The nanobody covered a mostly helical surface of SdhE, the FAD assembly factor from Pseudomonadota. This surface presented a tyrosine, a proline and several acidic residues along its helices, bordered by loops carrying a methionine and polar side chains. All structures and outcomes described here were computed, and none was measured. Residues are numbered sequentially along each chain, not by an antibody numbering scheme.

Target sequence: MEEKAQKLLWRCRRGTKELDILMMTFLENHYRDAEPALKQAFEDMLDMQDPELYALVTGMQESHDHHINKVIEFMRT

Starting nanobody: EVQLVESGGGLVQPGGSLRLSCAASDYSISFEYMGWYRQAPGKGREFVAAILDNGQTAYADSVKGRFTISRDNSKNTVYLQMNSLRAEDTAVYYCAADADVLTRDHYWGQGTQVTVSS

Structure prediction before any mutation:
């Protein structure tokens, strides 16, 4: 696993069980082959506070960022 | 069936305080996310504050330092302490909850009116 991927995996461990699983699953299955803008959106989501990230992933809040919405769409599959 | 019931709204002068409460009707459900949103007339619903079952919180920039969210998991209740209230805080405040990020089962209260006027 690349050094960058190892650091991203560490950042996915936020202490919210189901959210950690969703973020780690995207990293494993989609991040490597994602376009640069999508990679950046995923990394921006890792910098959010957990309650904000939770609300976006569940659809409680909506994002105006198309790439963040695309990351969330991949998490559903 | 889960119902969220807000209370504590009312009319208050600028600089005053109110404490909102929101209780879930079914104690057997454990919510991961509880939070508050608000909507002023003619505007969209905006995020105010949220708290997760692990104690993590988030606040809208407009309320940081003035509002404090807390929860009592034994009562399935979330609170919003609102201090230093301003006219722009006038809105209907809605309680929100979500039991499981994977199922996306959102719950919304009916709302409680908060009016800040001199």
């Amino acid at each position: 696993m690349e050094e960058k991927a190892q650091k991203l995996l560490w950042r996915c461990r936020r202490g919210t069980k189901e959210l950690d699983i969703l973020m780690m699953t995207f990293l494993e299955n989609h991040y490597r082959d994602a376009e640069p803008a999508l990679k950046q959106a995923f990394e921006d989501m890792l910098d959010m506070q957990d309650p904000e990230l939770y609300a976006l992933v569940t659809g409680m809040q909506e994002s105006h960022d198309h790439h963040i919405n695309k990351v969330i769409e991949f998490m559903r599959t | 069936e889960v119902q969220l019931v807000e209370s504590g709204g009312g009319l208050v002068q600028p600089g005053g305080s109110l404490r909102l409460s929101c209780a879930a009707s079914d104690y057997s459900i454990s919510f991961e996310y509880m939070g508050w949103y608000r909507q002023a007339p003619g505007k969209g619903r905006e995020f105010v504050a949220a708290i997760l079952d692990n104690g993590q919180t988030a606040y809208a920039d407009s309320v940081k330092g003035r509002f404090t969210i807390s929860r009592d998991n034994s009562k399935n209740t979330v609170y919003l302490q609102m201090n230093s209230l301003r006219a722009e805080d006038t809105a209907v405040y809605y309680c929100a909850a979500d039991a499981d990020v994977l199922t996306r089962d959102h719950y919304w209260g009916q709302g409680t009116q908060v009016t800040v006027s001199s």

In the starting model, the binder's E32, Y33, L52, D98 and V101 surrounded target Y54. CDR2 lay over target D50 and P51, while CDR3 stretched from target E18 and L22 across to T58 and M60. The binder's framework residues Y37, F47 and W108 met the target loop bearing M60 and Q61. Each trial altered the binder, starting from the best design so far.

Trial 1 combined Y33N in CDR1 with D98Q in CDR3, and the pair was predicted to be very harmful. Binder Y33 had packed on target Y54, A55 and M60, and binder D98 had hydrogen-bonded to target Y54. The variant could not be placed on the target with confidence. Losing a broad aromatic surface was a plausible cause, but the changes were not tested separately, and both were dropped.

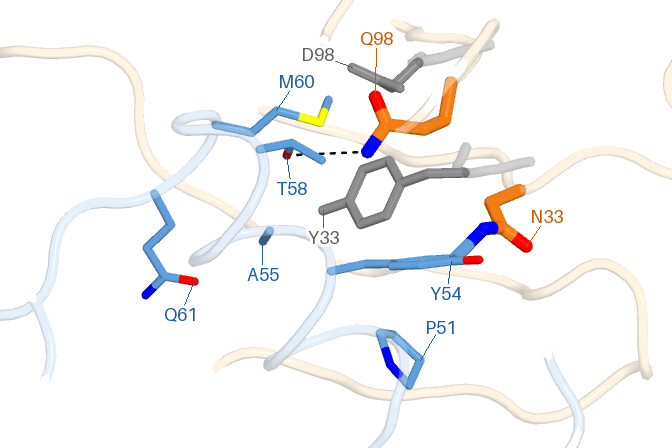
Y33N and D98Q near target Y54, A55 and M60, with old side chains in gray, new ones in orange and target residues in blue. The close-ups each come from a single predicted structure, whose polar contacts are dashed; the description keeps to bonds found in a majority of the models.

Trial 2 paired A58N in CDR2 with L102I in CDR3 and scored level with the starting design. Binder N58 kept the alanine's contact with target P51 and added a hydrogen bond to target Q49. Binder I102 still touched target E18 but no longer reached L22. The effects may have cancelled or both been small, and neither change was kept.

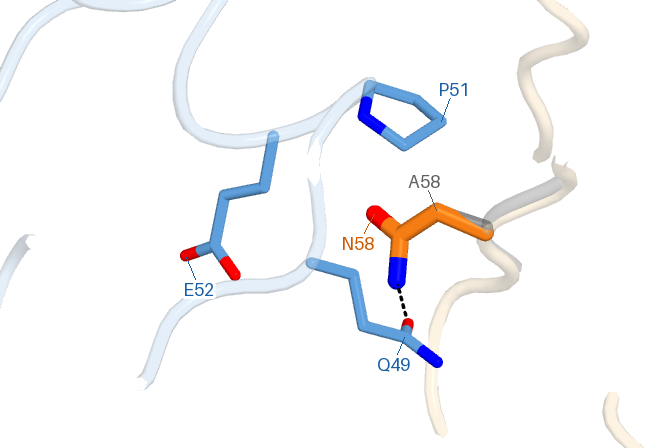
A58N beside target Q49, P51 and E52.

In trial 3, Q56P in CDR2 and L102Y in CDR3 were together expected to help. Proline gave up the glutamine's hydrogen bond to target D50 but still packed on D50 and P51. The tyrosine lay against target E18, without the leucine's contact with L22. Nearby, binder N54 gained a hydrogen bond to the backbone of target G15. Proline may have steadied CDR2, although the credit could not be divided between the changes. Both were carried into the new best design.

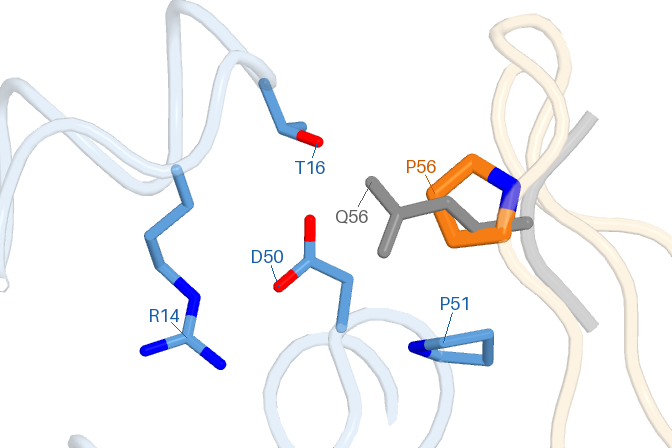
Q56P with target T16, D50 and P51.

Trial 4 introduced D98M in CDR3, which was predicted to be harmless but no improvement. Methionine exchanged the aspartate's hydrogen bond to target Y54 for wider packing across Y54, T58 and M60. Meanwhile, binder Y33 lost contact with target M60 and binder R104 stopped packing on target T58, perhaps offsetting the gain. The aspartate stayed.

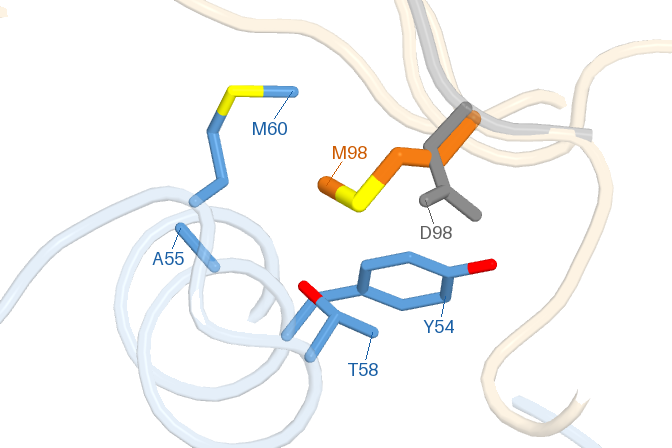
D98M among target Y54, A55, T58 and M60.

Trial 5, D98I, scored above the best design so far. Isoleucine also gave up the hydrogen bond and packed on target Y54, T58 and M60, but its neighbours kept their contacts. The aromatic ring, threonine methyl group and methionine chain offered a largely nonpolar patch. Since methionine had brought no benefit, the compact, branched shape probably mattered as well as hydrophobicity. I98 was carried forward.

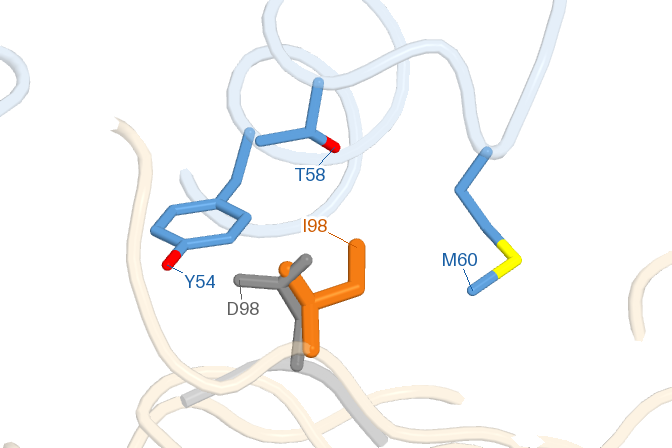
D98I against target Y54, T58 and M60.

A58T, in trial 6, was expected neither to help nor to hurt. The binder's alanine was by then touching target Q49 and P51, and threonine kept that packing while hydrogen-bonding to Q49. As in trial 2, this bond came with no predicted gain, possibly because water could satisfy the glutamine just as well. Alanine was retained.

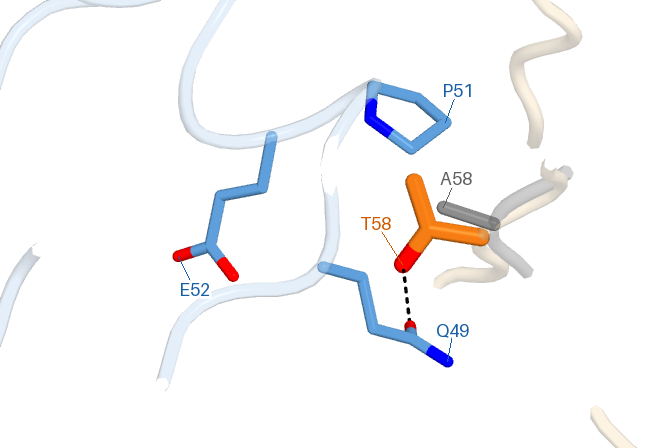
A58T next to target Q49, P51 and E52.

Trial 7 made the CDR2 change D53S, and it was predicted to be helpful. Neither side chain held a consistent contact with the target, so the effect appeared indirect. Binder L52 now packed on target T16, and the backbone of binder V101 hydrogen-bonded to target E18. Less favourably, binder E32 lost its hydrogen bond to target Y54, and binder D100 came near the like-charged target E18. Removing a negative charge may have let the loops settle better against an acidic surface. S53 joined the best design.

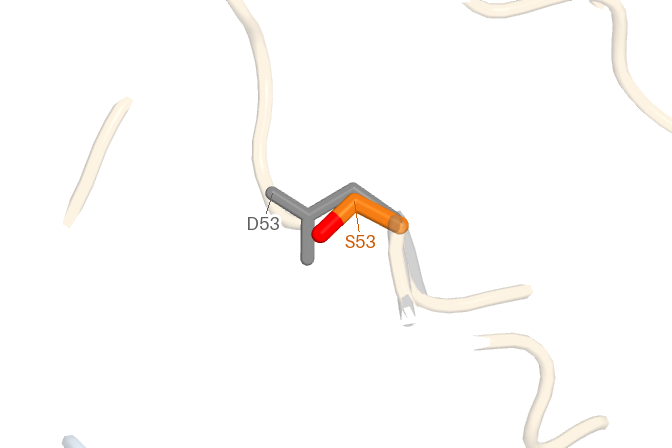
D53S, with no target residue near enough to be drawn.

In trial 8, the CDR3 change D100V was expected to hurt. It removed the apparent charge conflict with target E18, but valine found no lasting contact of its own. The binder also lost L52's packing and N54's hydrogen bond at target T16, along with the bond from V101's backbone to target E18. The aspartate may have supported a loop shape worth more than the repulsion cost, and it was kept.

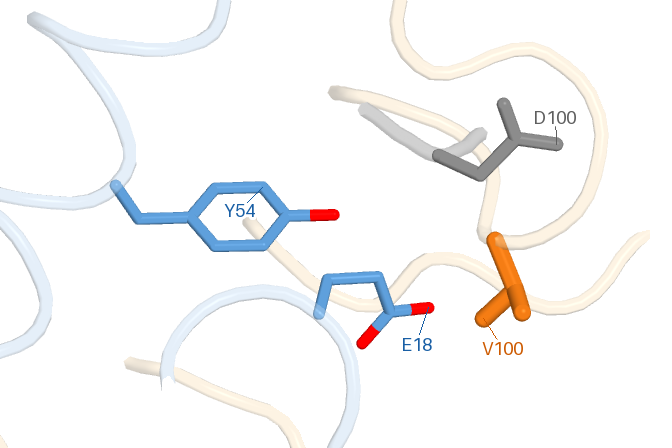
D100V near target E18 and Y54.

Trial 9 tested A58Y, which scored far below the best design so far. The tyrosine packed on target D50 and P51 and hydrogen-bonded to D50, and other binder residues gained contact with P51. However, binder Y33 came away from target A55 and M60, and binder Y37 lost a hydrogen bond to target Q61. With asparagine and threonine tolerated here, the ring was probably too large and shifted the binder on its site. It was discarded.

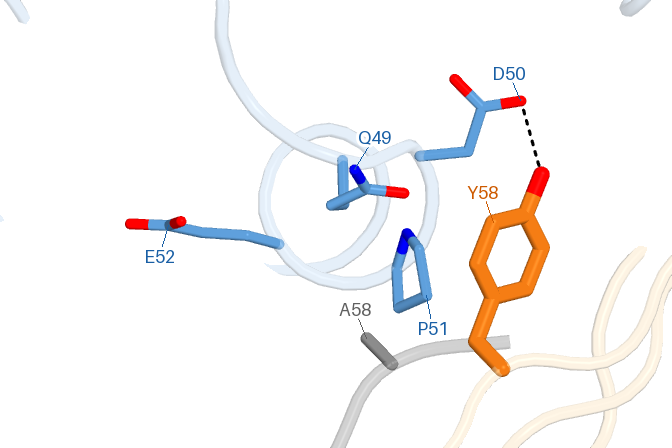
A58Y with target Q49, D50, P51 and E52.

For A50L in CDR2, trial 10, the predicted effect was strongly harmful. The binder's alanine had only grazed target P51, and with leucine no reliable binding position emerged. What looked like spare room was perhaps too tight for a larger side chain, so alanine remained.

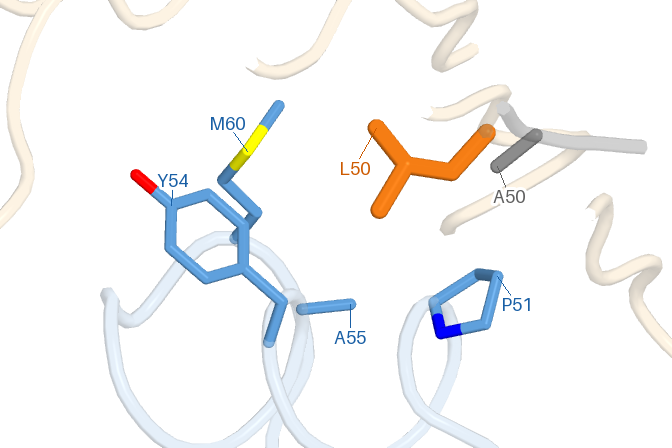
A50L near target P51, Y54, A55 and M60.

Trial 11 combined Y59Q in CDR2 with D100V and scored below the best design so far. Binder position 59 had no persistent target contact with either residue, and V100 only brushed target E18. Binder T103 gained packing on target E18 and T58, but binder L52 and N54 again lost their contacts with target T16. The result resembled that of D100V alone and said little about Y59Q. Neither was adopted.

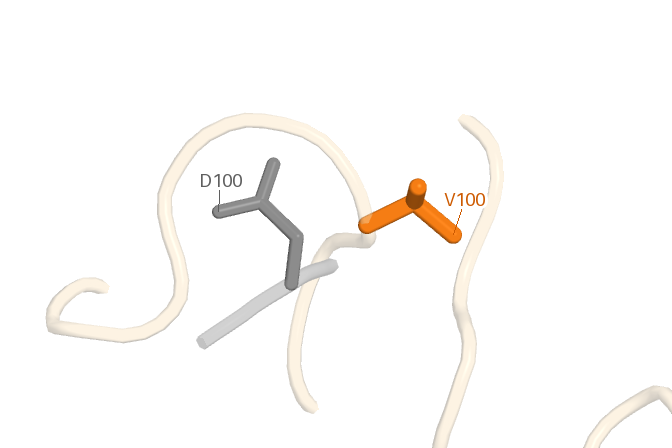
D100V, with the old binder laid onto the new pose and no target residue close enough to be drawn.

Trial 12 brought together E32I in CDR1 and R104Y in CDR3, a combination expected to hurt badly. Each change removed a like-charge pairing, binder E32 with target E18 and binder R104 with target R76. Isoleucine still packed on target Y54, while tyrosine kept target T58 and traded R76 for E18. Elsewhere, binder I98 left target T58, binder L52 left target T16, and binder V101 lost its backbone bond to target E18. The disturbed fit may have outweighed any electrostatic relief, though neither change could be blamed alone. Both were dropped.

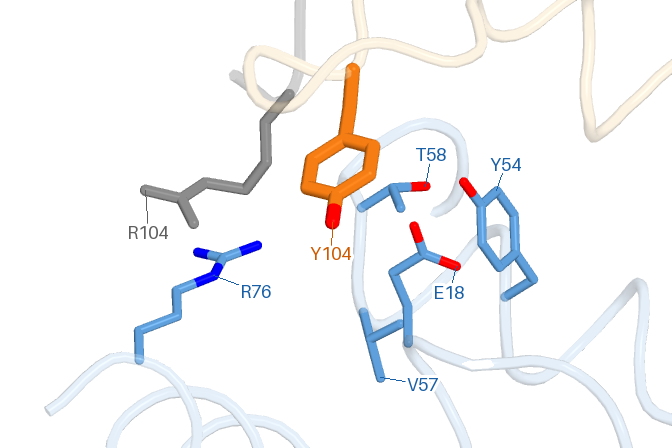
R104Y among target E18, Y54, T58 and R76.

Trial 13, L52G in CDR2, was predicted to be severely harmful. The binder's leucine had spanned target T16, D50, P51 and Y54, and the glycine variant yielded no dependable model of the complex. Removing the side chain presumably left a gap and may also have loosened the loop. Leucine stayed.

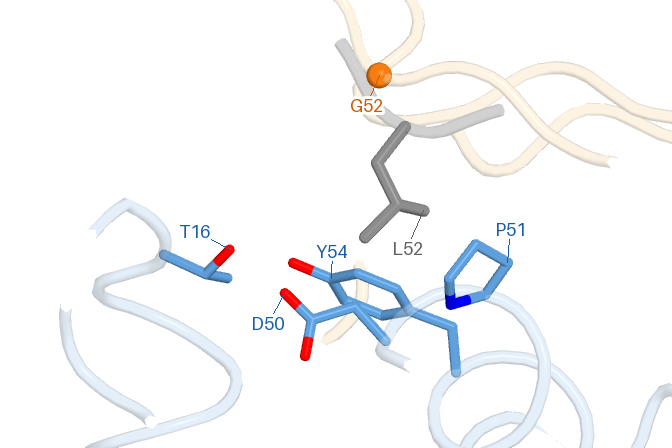
L52G with target T16, D50, P51 and Y54.

In trial 14, P56N with the reversion I98D scored far below the best design so far. Binder N56 hydrogen-bonded to target D50 but lacked proline's packing on D50 and P51. Binder D98 regained its bond to target Y54 and touched T58, but did not reach M60. Binder L52 and N54 also lost their contacts with target T16. Trial 5 suggested that giving up isoleucine accounted for some of the decline, while the share due to P56N remained unknown. Neither change was kept.

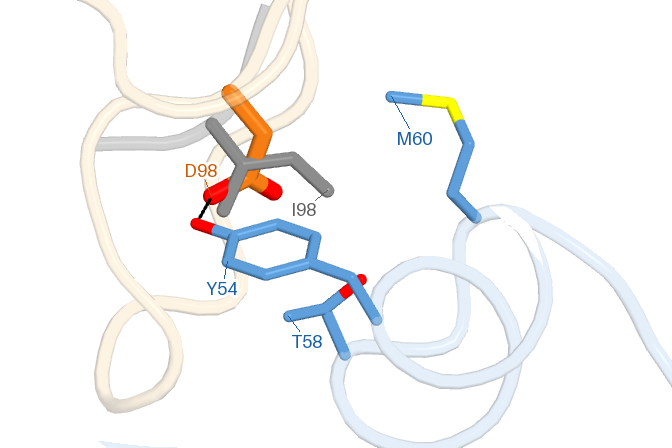
I98D facing target Y54, T58 and M60.

P56S, in trial 15, was predicted to be harmless. Serine packed on target P51 but not D50, and binder L52 lost its contact with target T16. Proline's rigid ring therefore seemed dispensable, as did that leucine contact taken alone. With no gain from the change, proline was retained.

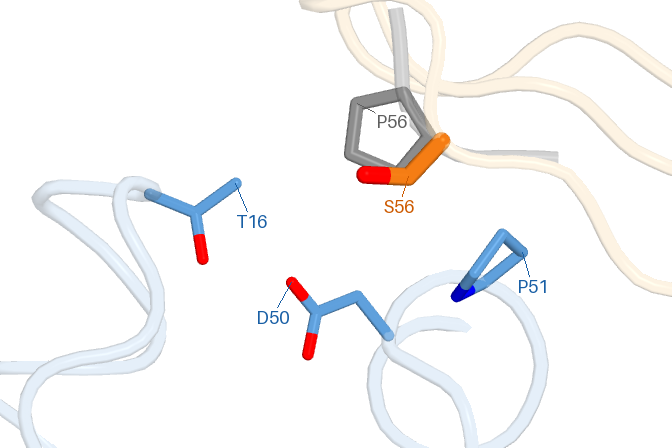
P56S beside target T16, D50 and P51.

Trial 16 made the change L52M and scored about the same as the best design so far. Methionine preserved the packing on target D50, P51 and Y54, though it missed T16 and binder P56 slipped off target P51. Set beside the glycine result, this suggested that the position needed nonpolar bulk but accepted more than one shape. Leucine was kept.

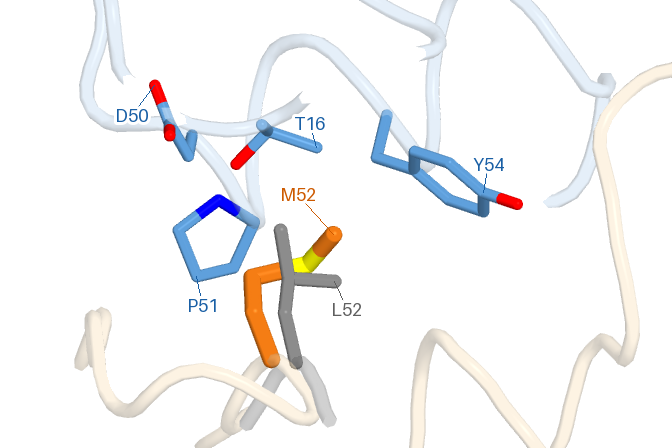
L52M against target T16, D50, P51 and Y54.

Trial 17 tested D100Q, which was expected to hurt. Glutamine removed the negative charge near target E18 and made only glancing contact with E18 and Y54. Binder R104 stopped packing on target T58, and binder H106 lost a hydrogen bond to the backbone of target M60. A polar replacement had fared no better than valine, again hinting that aspartate helped to organise CDR3. The change was dropped.

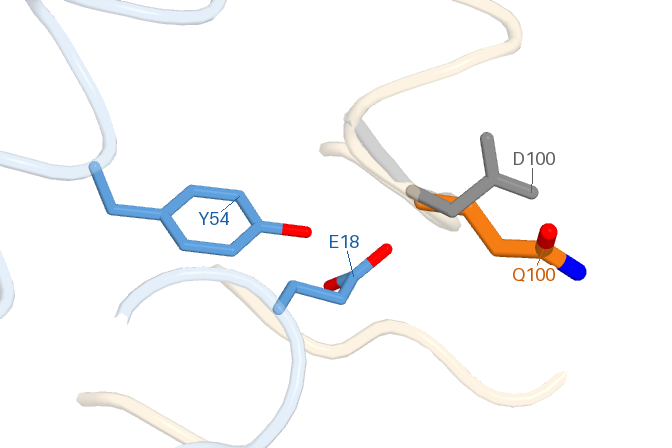
D100Q near target E18 and Y54.

Trial 18 paired T57K in CDR2 with D100Y and was predicted to be harmful. The binder's lysine, like the threonine before it, scarcely reached target Q49 and P51. The tyrosine packed on target E18, but binder L52 left target T16 and binder R104 left target T58. The outcome matched the other replacements of D100, although a contribution from T57K could not be excluded. Neither was carried forward.

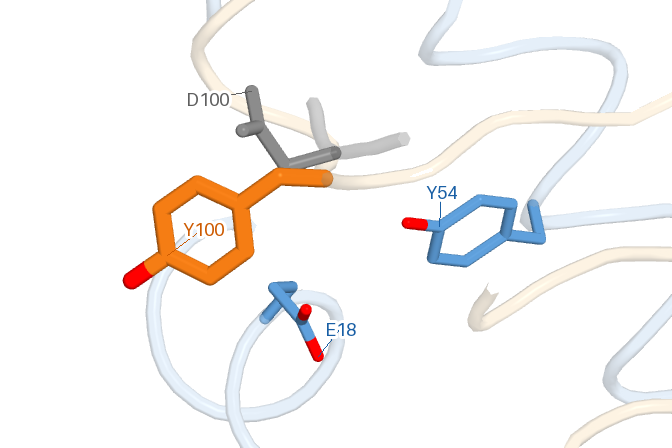
D100Y with target E18 and Y54.

In trial 19, the CDR2 change N54I scored below the best design so far. The binder's asparagine had hydrogen-bonded to target T16 and to the backbone of target G15. Isoleucine packed on T16 but could supply neither bond, and binder L52 lost its own contact with T16. This target loop apparently suited a polar partner, and asparagine stayed.

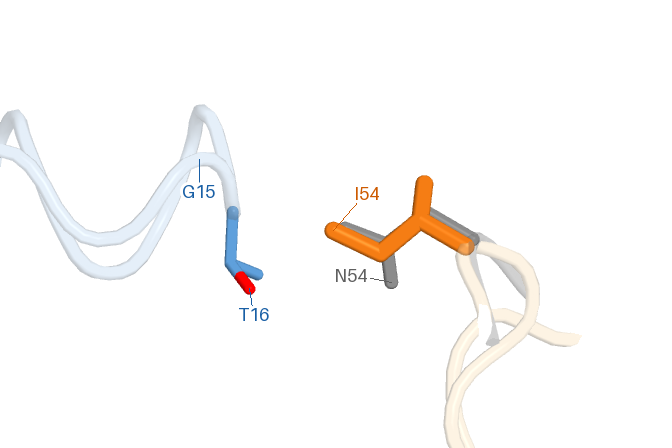
N54I beside target G15 and T16.

The best design overall was that of trial 7, carrying D53S, Q56P, D98I and L102Y. It scored far above the starting nanobody, although its predicted interface was only moderately confident.

Final nanobody: EVQLVESGGGLVQPGGSLRLSCAASDYSISFEYMGWYRQAPGKGREFVAAILSNGPTAYADSVKGRFTISRDNSKNTVYLQMNSLRAEDTAVYYCAAIADVYTRDHYWGQGTQVTVSS

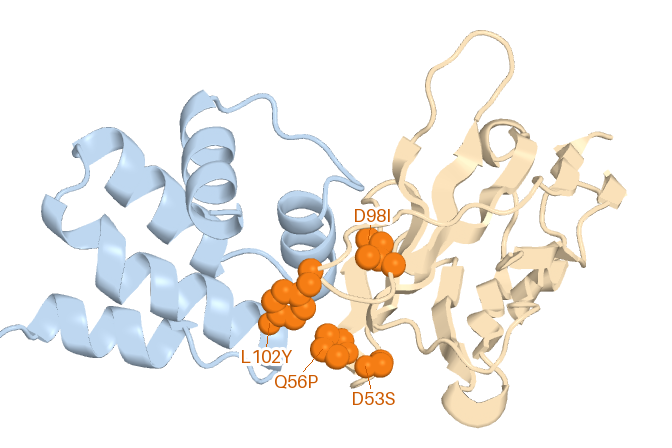
The whole final complex, with the target in pale blue, the binder in pale orange and the side chains that differ from the start as orange spheres.

On this target, the predictions favoured close nonpolar packing around P51, Y54, T58 and M60. The binder did best with branched isoleucine at 98 and with leucine or methionine at 52. Binder Y33 and V101 completed the packing around target Y54, while Y37, F47, H106 and W108 held the loop containing target M60 and Q61, although none of these was tested alone. At the target's G15 and T16, the predictions preferred the hydrogen-bonding asparagine at binder position 54. They also favoured serine over aspartate at 53, accepted proline or serine at 56, and called for alanine at 50 and a small side chain at 58. Binder Y102 had no steady target contact in the final model, so its own value remained uncertain.

The predictions argued against added bulk at binder position 50, a large ring at 58, and removal of the side chain at 52. They gave no reward for an extra hydrogen bond to target Q49. They also discouraged removing a charge merely because it lay near a like one, since every design that replaced binder D100 scored lower, as did the one that replaced E32 and R104 together.